# Editing a nanobody against Immunity protein 50

We begin with a nanobody that sits against Immunity protein 50 from Jiangella, using both its CDR loops and the framework face beside them.

The target sequence: MTPHSYAAFPSLHDVYLEDSWVLGVFPAEHEVTFRIEAVLTAAHPHYQPPKPGEQYCYALADLQIRSTAPIDHQLSGARPAVDRSGTSDLGNIDTFRPTGPSTWELRGDWGAVTVQHPHVDLALRGTTP

The starting nanobody: QVQLVESGGGLVQAGGSLRLSCAASGFTISDNAMWWYRQAPGKEREWVAAIDDDGSSTWYADSVKGRFTISRDNAKNTVYLQMNSLKPEDTAVYYCNVIIIDDSLDATEYWGQGTQVTVSA

Predicted structure:
């Protein structure tokens, strides 16, 4: 089985970022936070069967990426918008992959972030009703 | 070749303790985060605990927090799971897991064969 590279981060094991919806991007010098509707897979400790009419288990979460080095933010300038369905014009995290031994890059419609030696946490903000 | 071998499982009374070991070969655990998972009969496999590459951060499933402790000994290339205050619902096969990113930046997932833990009332 070939996992996504970002599954190597403990907090993202059993999460599918490519199908998770980005609701907001909040940059800082040593941290970037993505507010997302995270797709959890069945092995995730907070997994629940998908709600009626939904393909996946979604959980509202903050994806927090921190580094002791300044984070390189190449954001598109679009501000997040949350419609009634939870779909935003910021799309997904299309890729989160290594680009070097200690360097990782995230990309999507919202732009790009390059981070050295990332520390990655996924903080669930509560279950969606 | 990458290999993970779990040991330390067995039969224990509720309230008891066990320490599981995961001996790694074919790679250096000091470069990798490591996981413990478990699977009870008829249930989905679930992660239990994780530790980052330098041991500075650990994560636990809510069902085991405060009772289980993950640790690493890089000199022995081994990861441990100290399980205290065991309950019958902790009965499962416990697996060690790693995802290794190679020099070509490709990820490969490896699993041990597991060790049985049985907690009797």
């Amino acid at each position: 089985m070939t996992p996504h590279s970002y599954a190597a981060f403990p907090s993202l094991h059993d999460v599918y970022l490519e199908d998770s919806w980005v609701l907001g991007v909040f940059p800082a010098e040593h941290e970037v936070t993505f507010r997302i509707e995270a797709v959890l897979t069945a092995a995730h400790p907070h997994y629940q069967p998908p709600k009626p009419g939904e393909q996946y288990c979604y959980a509202l979460a903050d994806l927090q990426i921190r580094s002791t080095a300044p984070i390189d933010h190449q954001l598109s300038g679009a501000r997040p918008a949350v419609d009634r369905s939870g779909t935003s014009d910021l799309g997904n995290i299309d890729t989160f992959r290594p680009t070097g031994p200690s360097t990782w890059e995230l990309r999507g419609d919202w732009g790009a972030v390059t981070v050295q030696h990332p520390h990655v946490d996924l903080a669930l903000r509560g279950t969606t009703p | 070749q990458v290999q993970l071998v779990e040991s330390g499982g067995g039969l224990v009374q509720a309230g008891g303790s066990l320490r599981l070991s995961c001996a790694a070969s074919g790679f250096t655990i000091s470069d990798n985060a490591m996981w413990w998972y478990r699977q009870a009969p008829g249930k989905e496999r679930e992660w239990v605990a994780a530790i980052d590459d330098d041991g500075s951060s650990t994560w636990y499933a809510d069902s085991v927090k405060g009772r289980f402790t993950i640790s690493r000994d890089n000199a022995k290339n081994t990861v441990y799971l100290q399980m205290n205050s065991l309950k019958p619902e902790d009965t499962a096969v416990y697996y060690c897991n790693v995802i290794i990113i190679d020099d070509s930046l490709d990820a490969t997932e490896y699993w041990g064969q597991g060790t049985q833990v049985t907690v009797s009332a």

Every structure here is predicted and every binding outcome inferred from those structures, with nothing measured. Residues are numbered sequentially along each chain, not by an antibody scheme.

The nanobody's A33 and W35 in CDR1, with A50 and W59 in CDR2, gather around target P10, a loop proline. From the framework, Y37 hydrogen-bonds to target H13 and D14, and W47 rests on target P45. In CDR3, I99 covers target P3 and the helical A7 and A8, while I101 and L105 reach a second patch around target P98. This is our first baseline, the best design so far, on which each mutant is built.

1. Modelling N97S/I99V/I101F/T108Q against the target places it far below the baseline. Beforehand, these CDR3 residues supply a hydrogen bond from N97 to target H13, packing from I99 and I101 on both patches, and a glancing touch from T108 on target P3. The mutant has no reliable pose. Reshaping two packing residues together may spoil the fit, but we cannot single out an edit.

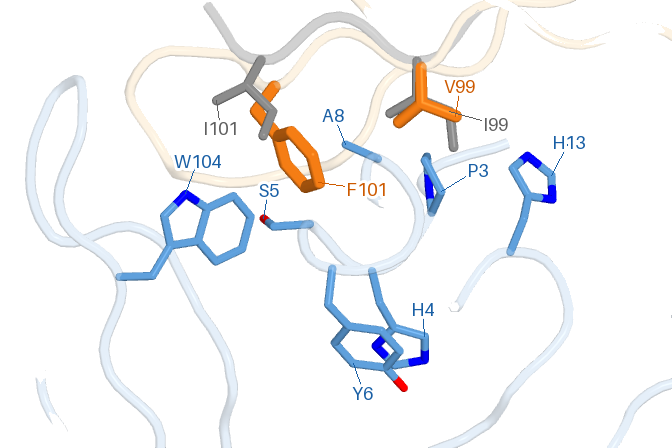
I99V and I101F laid onto the earlier pose, with old side chains gray, new ones orange, and target residues including P3, A8 and W104 blue. These views use one predicted model apiece and draw its polar contacts as dashes; the text goes by what most predictions agree on, which may be fewer bonds.

2. Swapped into the baseline, S57D leaves predicted binding about the same. This CDR2 serine only brushes target H119, and the aspartate finds no lasting partner. The position seems peripheral enough to take a negative charge at little cost, and we keep serine.

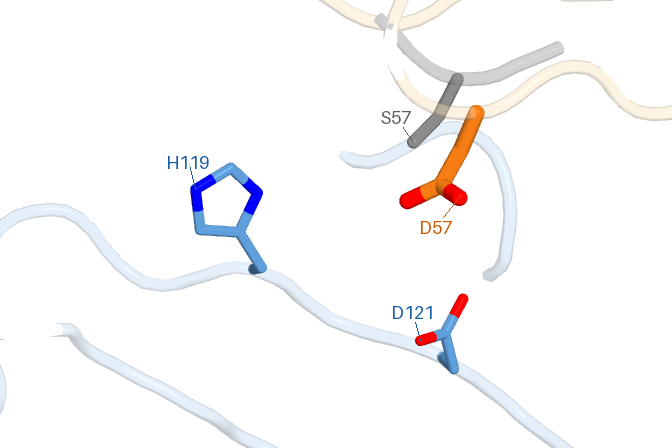
S57D with target H119 and D121.

3. Now we look at S57N/L105I/T108S, and the prediction is reduced binding. S57 and T108 hardly meet the target, whereas L105 lies against target strand residues P98 and T99. Isoleucine branches closer to the backbone and might sit less comfortably there, though with three edits and an uncertain pose that is a guess.

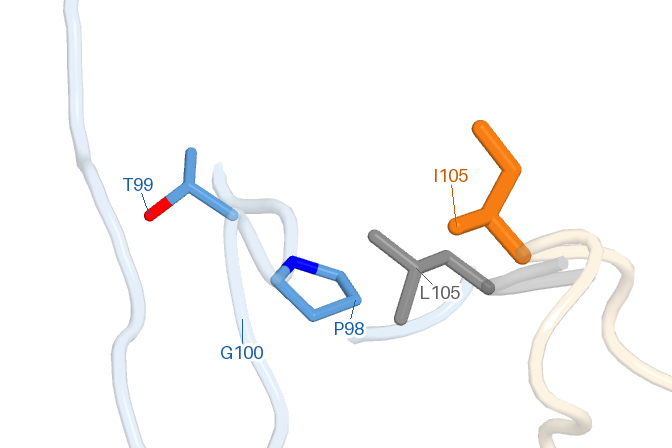
L105I laid onto the earlier pose, with target P98, T99 and G100.

4. The calculation puts N32Y/I101V/E109Y below the baseline. N32 in CDR1 has no regular contact to lose, but I101 leans on target P98 and W104, and E109 on target P3. The edits shorten one hydrophobic side chain and add two bulky rings. The mutant cannot be placed with confidence, so their separate effects stay unknown.

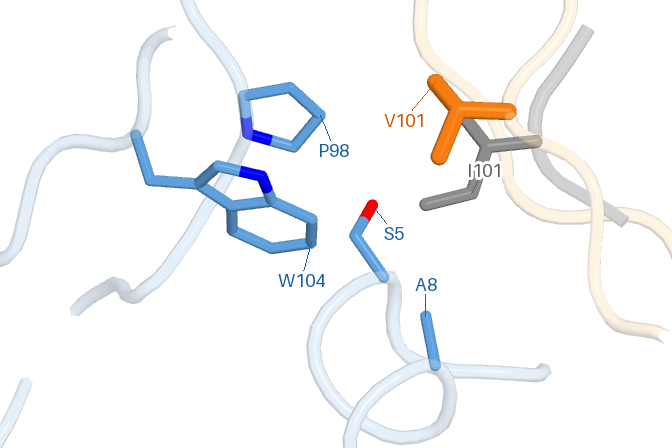
I101V with target S5, A8, P98 and W104.

5. Introduced into the baseline, S57R/N97Y/I101V makes little difference to expected binding. R57 forms a salt bridge with target D121. Meanwhile Y97 gives up the hydrogen bond to target H13, and the shorter V101 keeps target P98 but loses W104. Gain and losses may cancel, and we carry none of these edits forward.

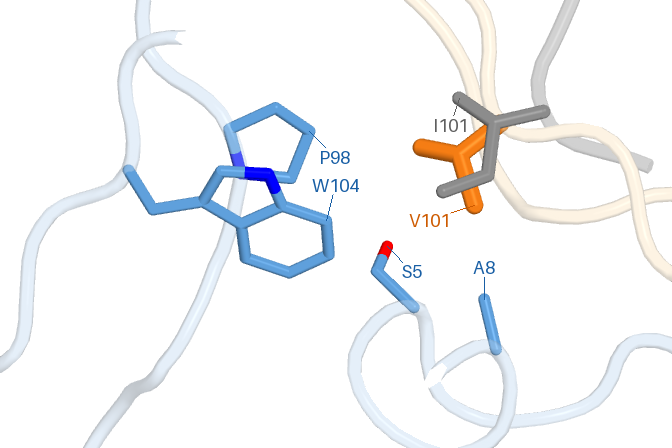
I101V beside target S5, A8, P98 and W104.

6. Next is E109R, and the prediction is enhanced binding. The CDR3 glutamate rests against target P3, while the arginine only grazes P3 and A7, so the contacts don't explain the gain. Removing a negative charge near the target's N-terminal segment may help, but that is inference. E109R joins the baseline.

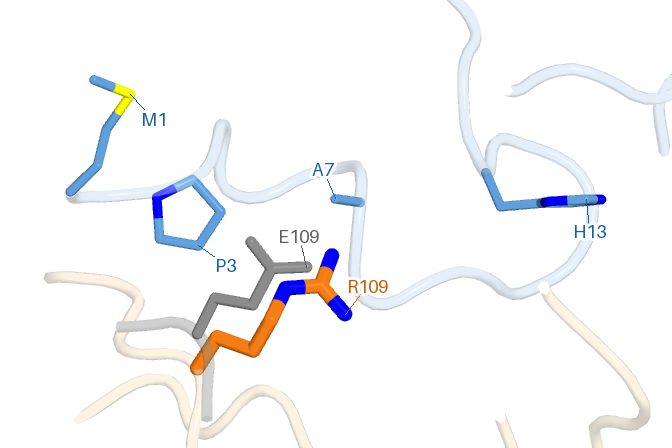
E109R with target M1, P3, A7 and H13.

7. Modelled against the target, W35M/D54R/I101T/A107G lands far below the baseline. In that baseline, W35 meets target P10, I101 meets P98 and W104, A107 meets S5, and D54 skims H119. No dependable pose emerges afterward. Losing an aromatic ring, making a hydrophobic position polar and removing a methyl group plausibly strips away too much packing at once.

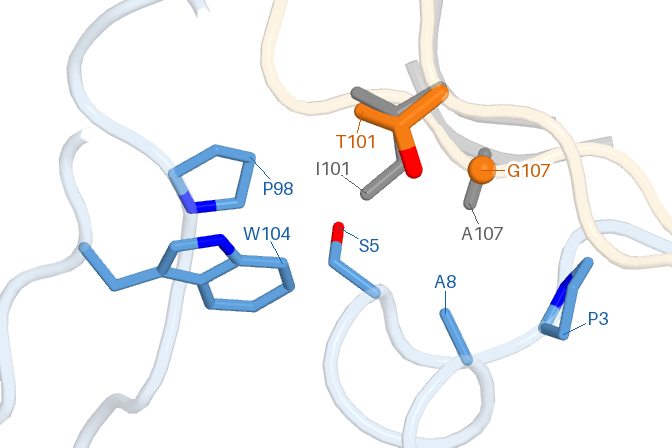
I101T and A107G laid onto the earlier pose, with target P3, S5, A8, P98 and W104.

8. Placed in the baseline, I99Y impairs predicted binding. Isoleucine fits against target P3, A7 and A8, a compact nonpolar surface. With tyrosine the pose becomes uncertain, which suggests that a long ring with a polar tip is too much for this space.

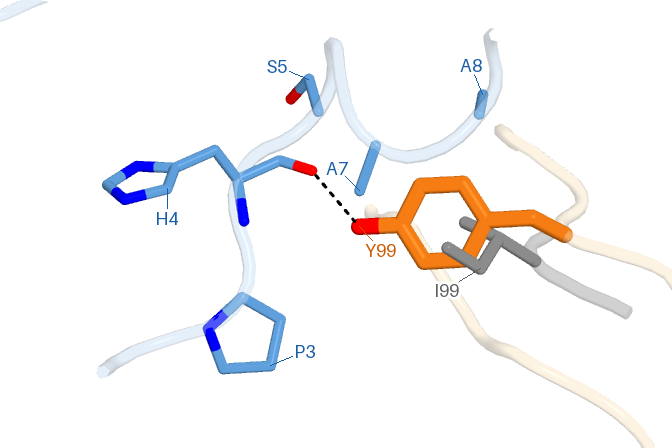
I99Y with target P3, H4, S5, A7 and A8.

9. We turn to I101L, where the prediction is greatly reduced binding. Isoleucine contacts target P98 and W104, and the leucine mutant has no trustworthy pose. The two side chains share their size and nonpolar character, so shape is the likely issue. Branching at the beta carbon may suit this spot or help hold CDR3 in position.

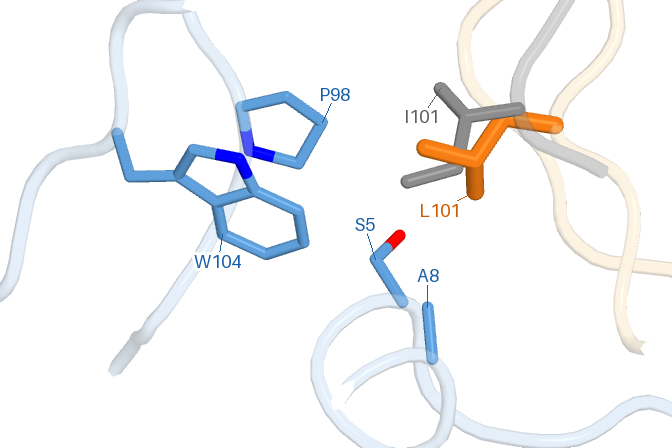
I101L with target S5, A8, P98 and W104.

10. Computation ranks W35F/D54I/I99S/A107L far below the baseline. The edits shrink the ring on target P10, remove a charge near target H119, put a small polar group where I99 covers target P3, A7 and A8, and enlarge the residue on target S5. Without a settled pose, we cannot divide the loss among them.

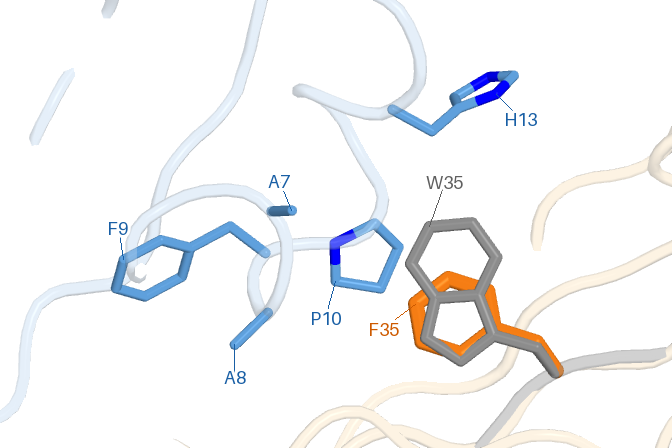
W35F laid onto the earlier pose, with target A7, A8, F9, P10 and H13.

11. Swapped into the baseline, I99V/L105F/R109K greatly boosts predicted binding. F105 keeps leucine's contacts with target P98, T99 and G100 and adds a backbone hydrogen bond to target S5. V99 holds target A7 and A8 but releases P3, on which K109 now settles. The unedited W35 gains packing with target A7 and F9 and a hydrogen bond to the P10 backbone. A flat ring may suit the strand, and a smaller residue at 99 may let the nanobody sit closer, but the credit belongs to the set. All three edits enter the baseline.

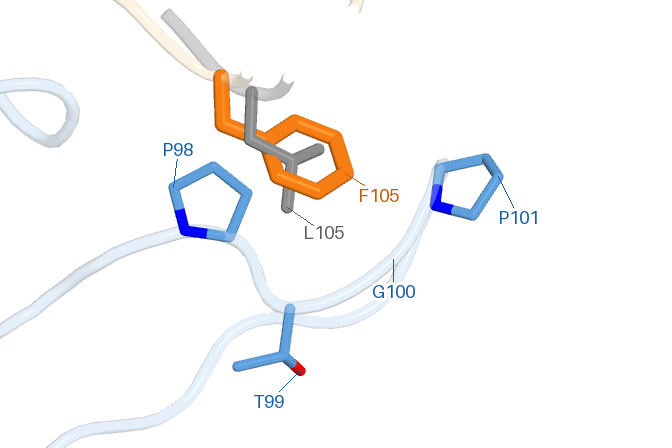
L105F with target P98, T99, G100 and P101.

12. Consider A50G/I101V/F105I/K109E, for which the prediction is much weaker binding. A50 loses the methyl that meets target P10. I101, now against target S5, A8 and W104, is shortened, the F105 ring leaves the strand, and negative charge returns beside target P3. That last edit fits what E109R suggests about charge, but the pose is unresolved and any of the four could contribute.

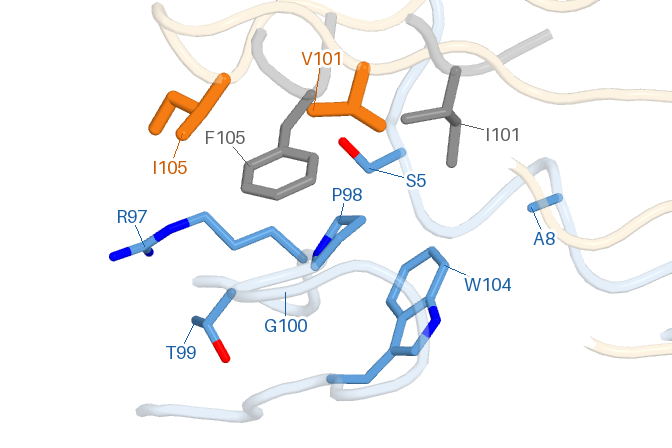
I101V and F105I with target residues including S5, A8, P98, T99 and W104.

13. Modelling A33Y/W35F/D52I/F105H puts it far beneath the baseline. Three edits surround target P10, which A33 and W35 contact directly and D52 only lightly. The fourth puts a more polar ring on target P98, T99 and G100. Crowding around the proline is one possible cause, though there is no firm pose to check it against.

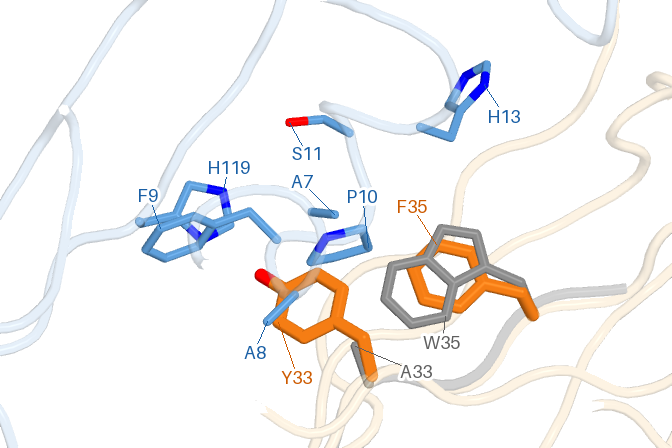
W35F and A33Y laid onto the earlier pose, with target residues including F9, P10, S11 and H13.

14. Made in the baseline, K109R does not appreciably alter computed binding. Both side chains lie against target P3. Each offers a long aliphatic stem and a positive tip, and they appear interchangeable here. The baseline keeps lysine.

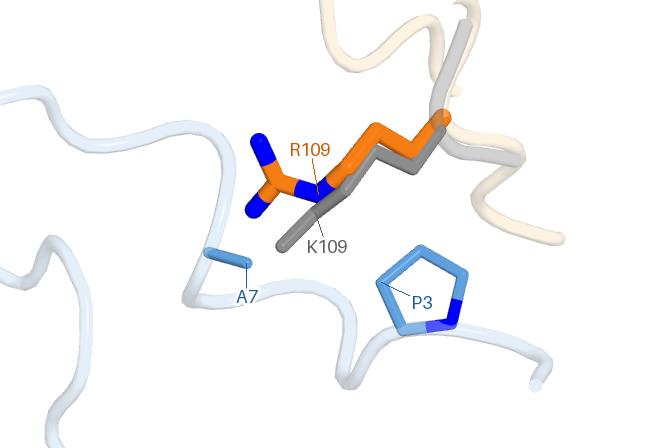
K109R with target P3 and A7.

15. We look next at V99I, and the prediction is sharply reduced binding. Isoleucine touches target A7 and A8 just as valine does. The losses come elsewhere: W35 drops its hydrogen bond to the target P10 backbone, and Y37 its packing on target D14 and A43. In this setting, one extra carbon seems enough to shift how the nanobody sits.

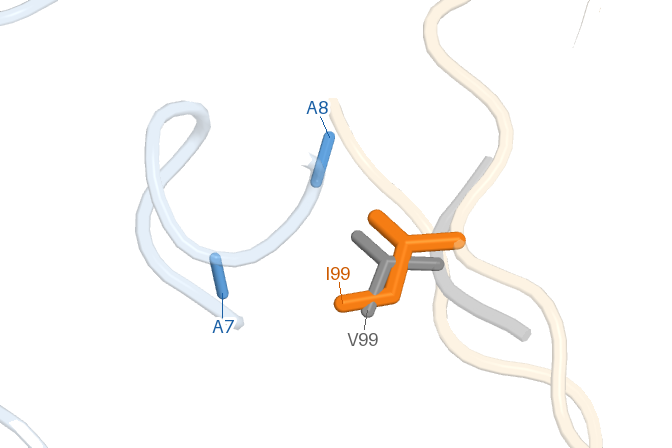
V99I with target A7 and A8.

16. The calculation places I51S far below the baseline. This CDR2 position scarcely reaches target P10 with either residue. Elsewhere, W35 picks up target H13, while Y37 stops packing against target D14 and A43. Isoleucine here usually points into a nanobody's own core, so serine may weaken the support behind the binding face.

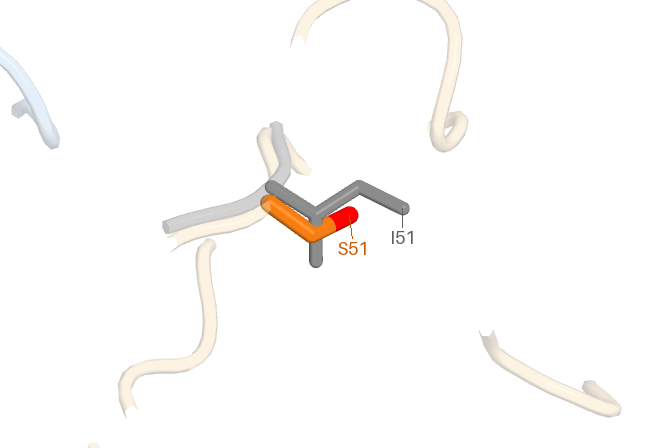
I51S, with no target residue near enough to be drawn.

17. Swapped into the baseline, W35F/V99I/D106E/K109R improves predicted binding. F35 keeps the packing on target P10 but gives up tryptophan's hydrogen bond and its contacts with target A7, A8 and F9. I99 stays on target A7 and A8, R109 stays on P3, and position 106 has no stable contact before or after. A107 gains target S5, while W59 loses target S11 and I101 loses A8. These contacts don't readily explain the gain. Since V99I alone is costly, the smaller ring at 35 may make room for the larger residue at 99, although no mutant isolates that pair. All four edits are kept.

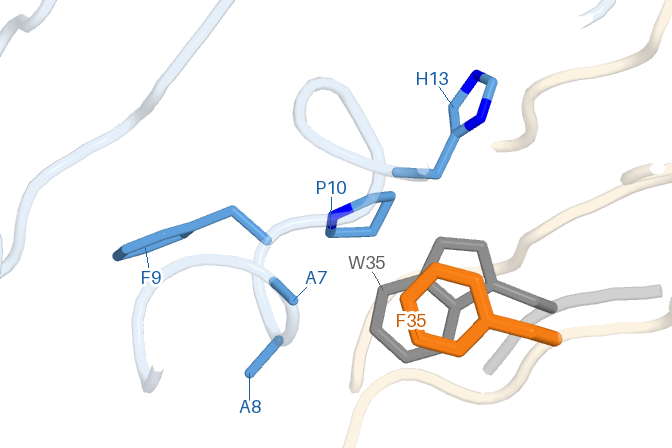
W35F with target A7, A8, F9, P10 and H13.

That mutant is the best design overall. It differs from the start by W35F/L105F/D106E/E109R, its modelled interface is confident, and it is predicted to bind far better than the starting nanobody.

The final sequence: QVQLVESGGGLVQAGGSLRLSCAASGFTISDNAMFWYRQAPGKEREWVAAIDDDGSSTWYADSVKGRFTISRDNAKNTVYLQMNSLKPEDTAVYYCNVIIIDDSFEATRYWGQGTQVTVSA

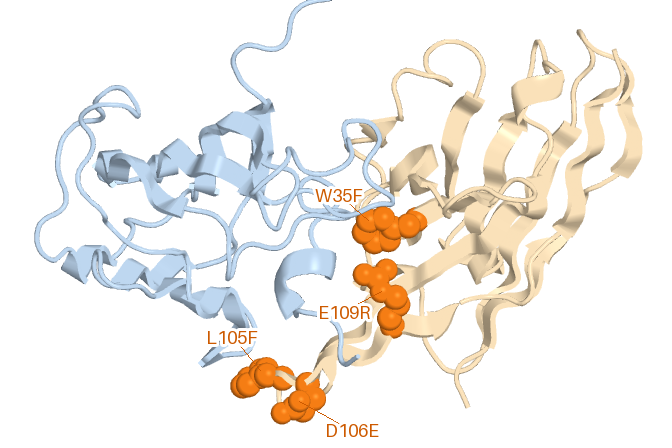
The whole final complex, with the target pale blue, the nanobody pale orange, and side chains that differ from the start as orange spheres.

So what does this target want from a binder? The predictions favor a nonpolar cradle for target P10, built from the nanobody's small A33 and A50 and aromatic residues at 35 and 59. Beside it, the framework carries its share: Y37 hydrogen-bonds to target D14, W47 lies on target H13 and P45 and bonds backbone to backbone with A43, and A61 meets P45.

In CDR3, they favor a compact, branched hydrophobic residue at 99 on target A7 and A8, apparently matched in size to position 35: valine with tryptophan, or isoleucine with phenylalanine. They favor isoleucine at 101 against target S5 and W104, and lysine or arginine at 109 beside target P3. The best designs also have phenylalanine at 105 along target P98 to G100 and retain A107, though neither position is tested alone.

The predictions argue against tyrosine at 99, leucine at 101, serine at 51 and glutamate at 109. They also suggest judging positions 35 and 99 together, because an edit that hurts on its own can be part of an improvement when other residues change with it.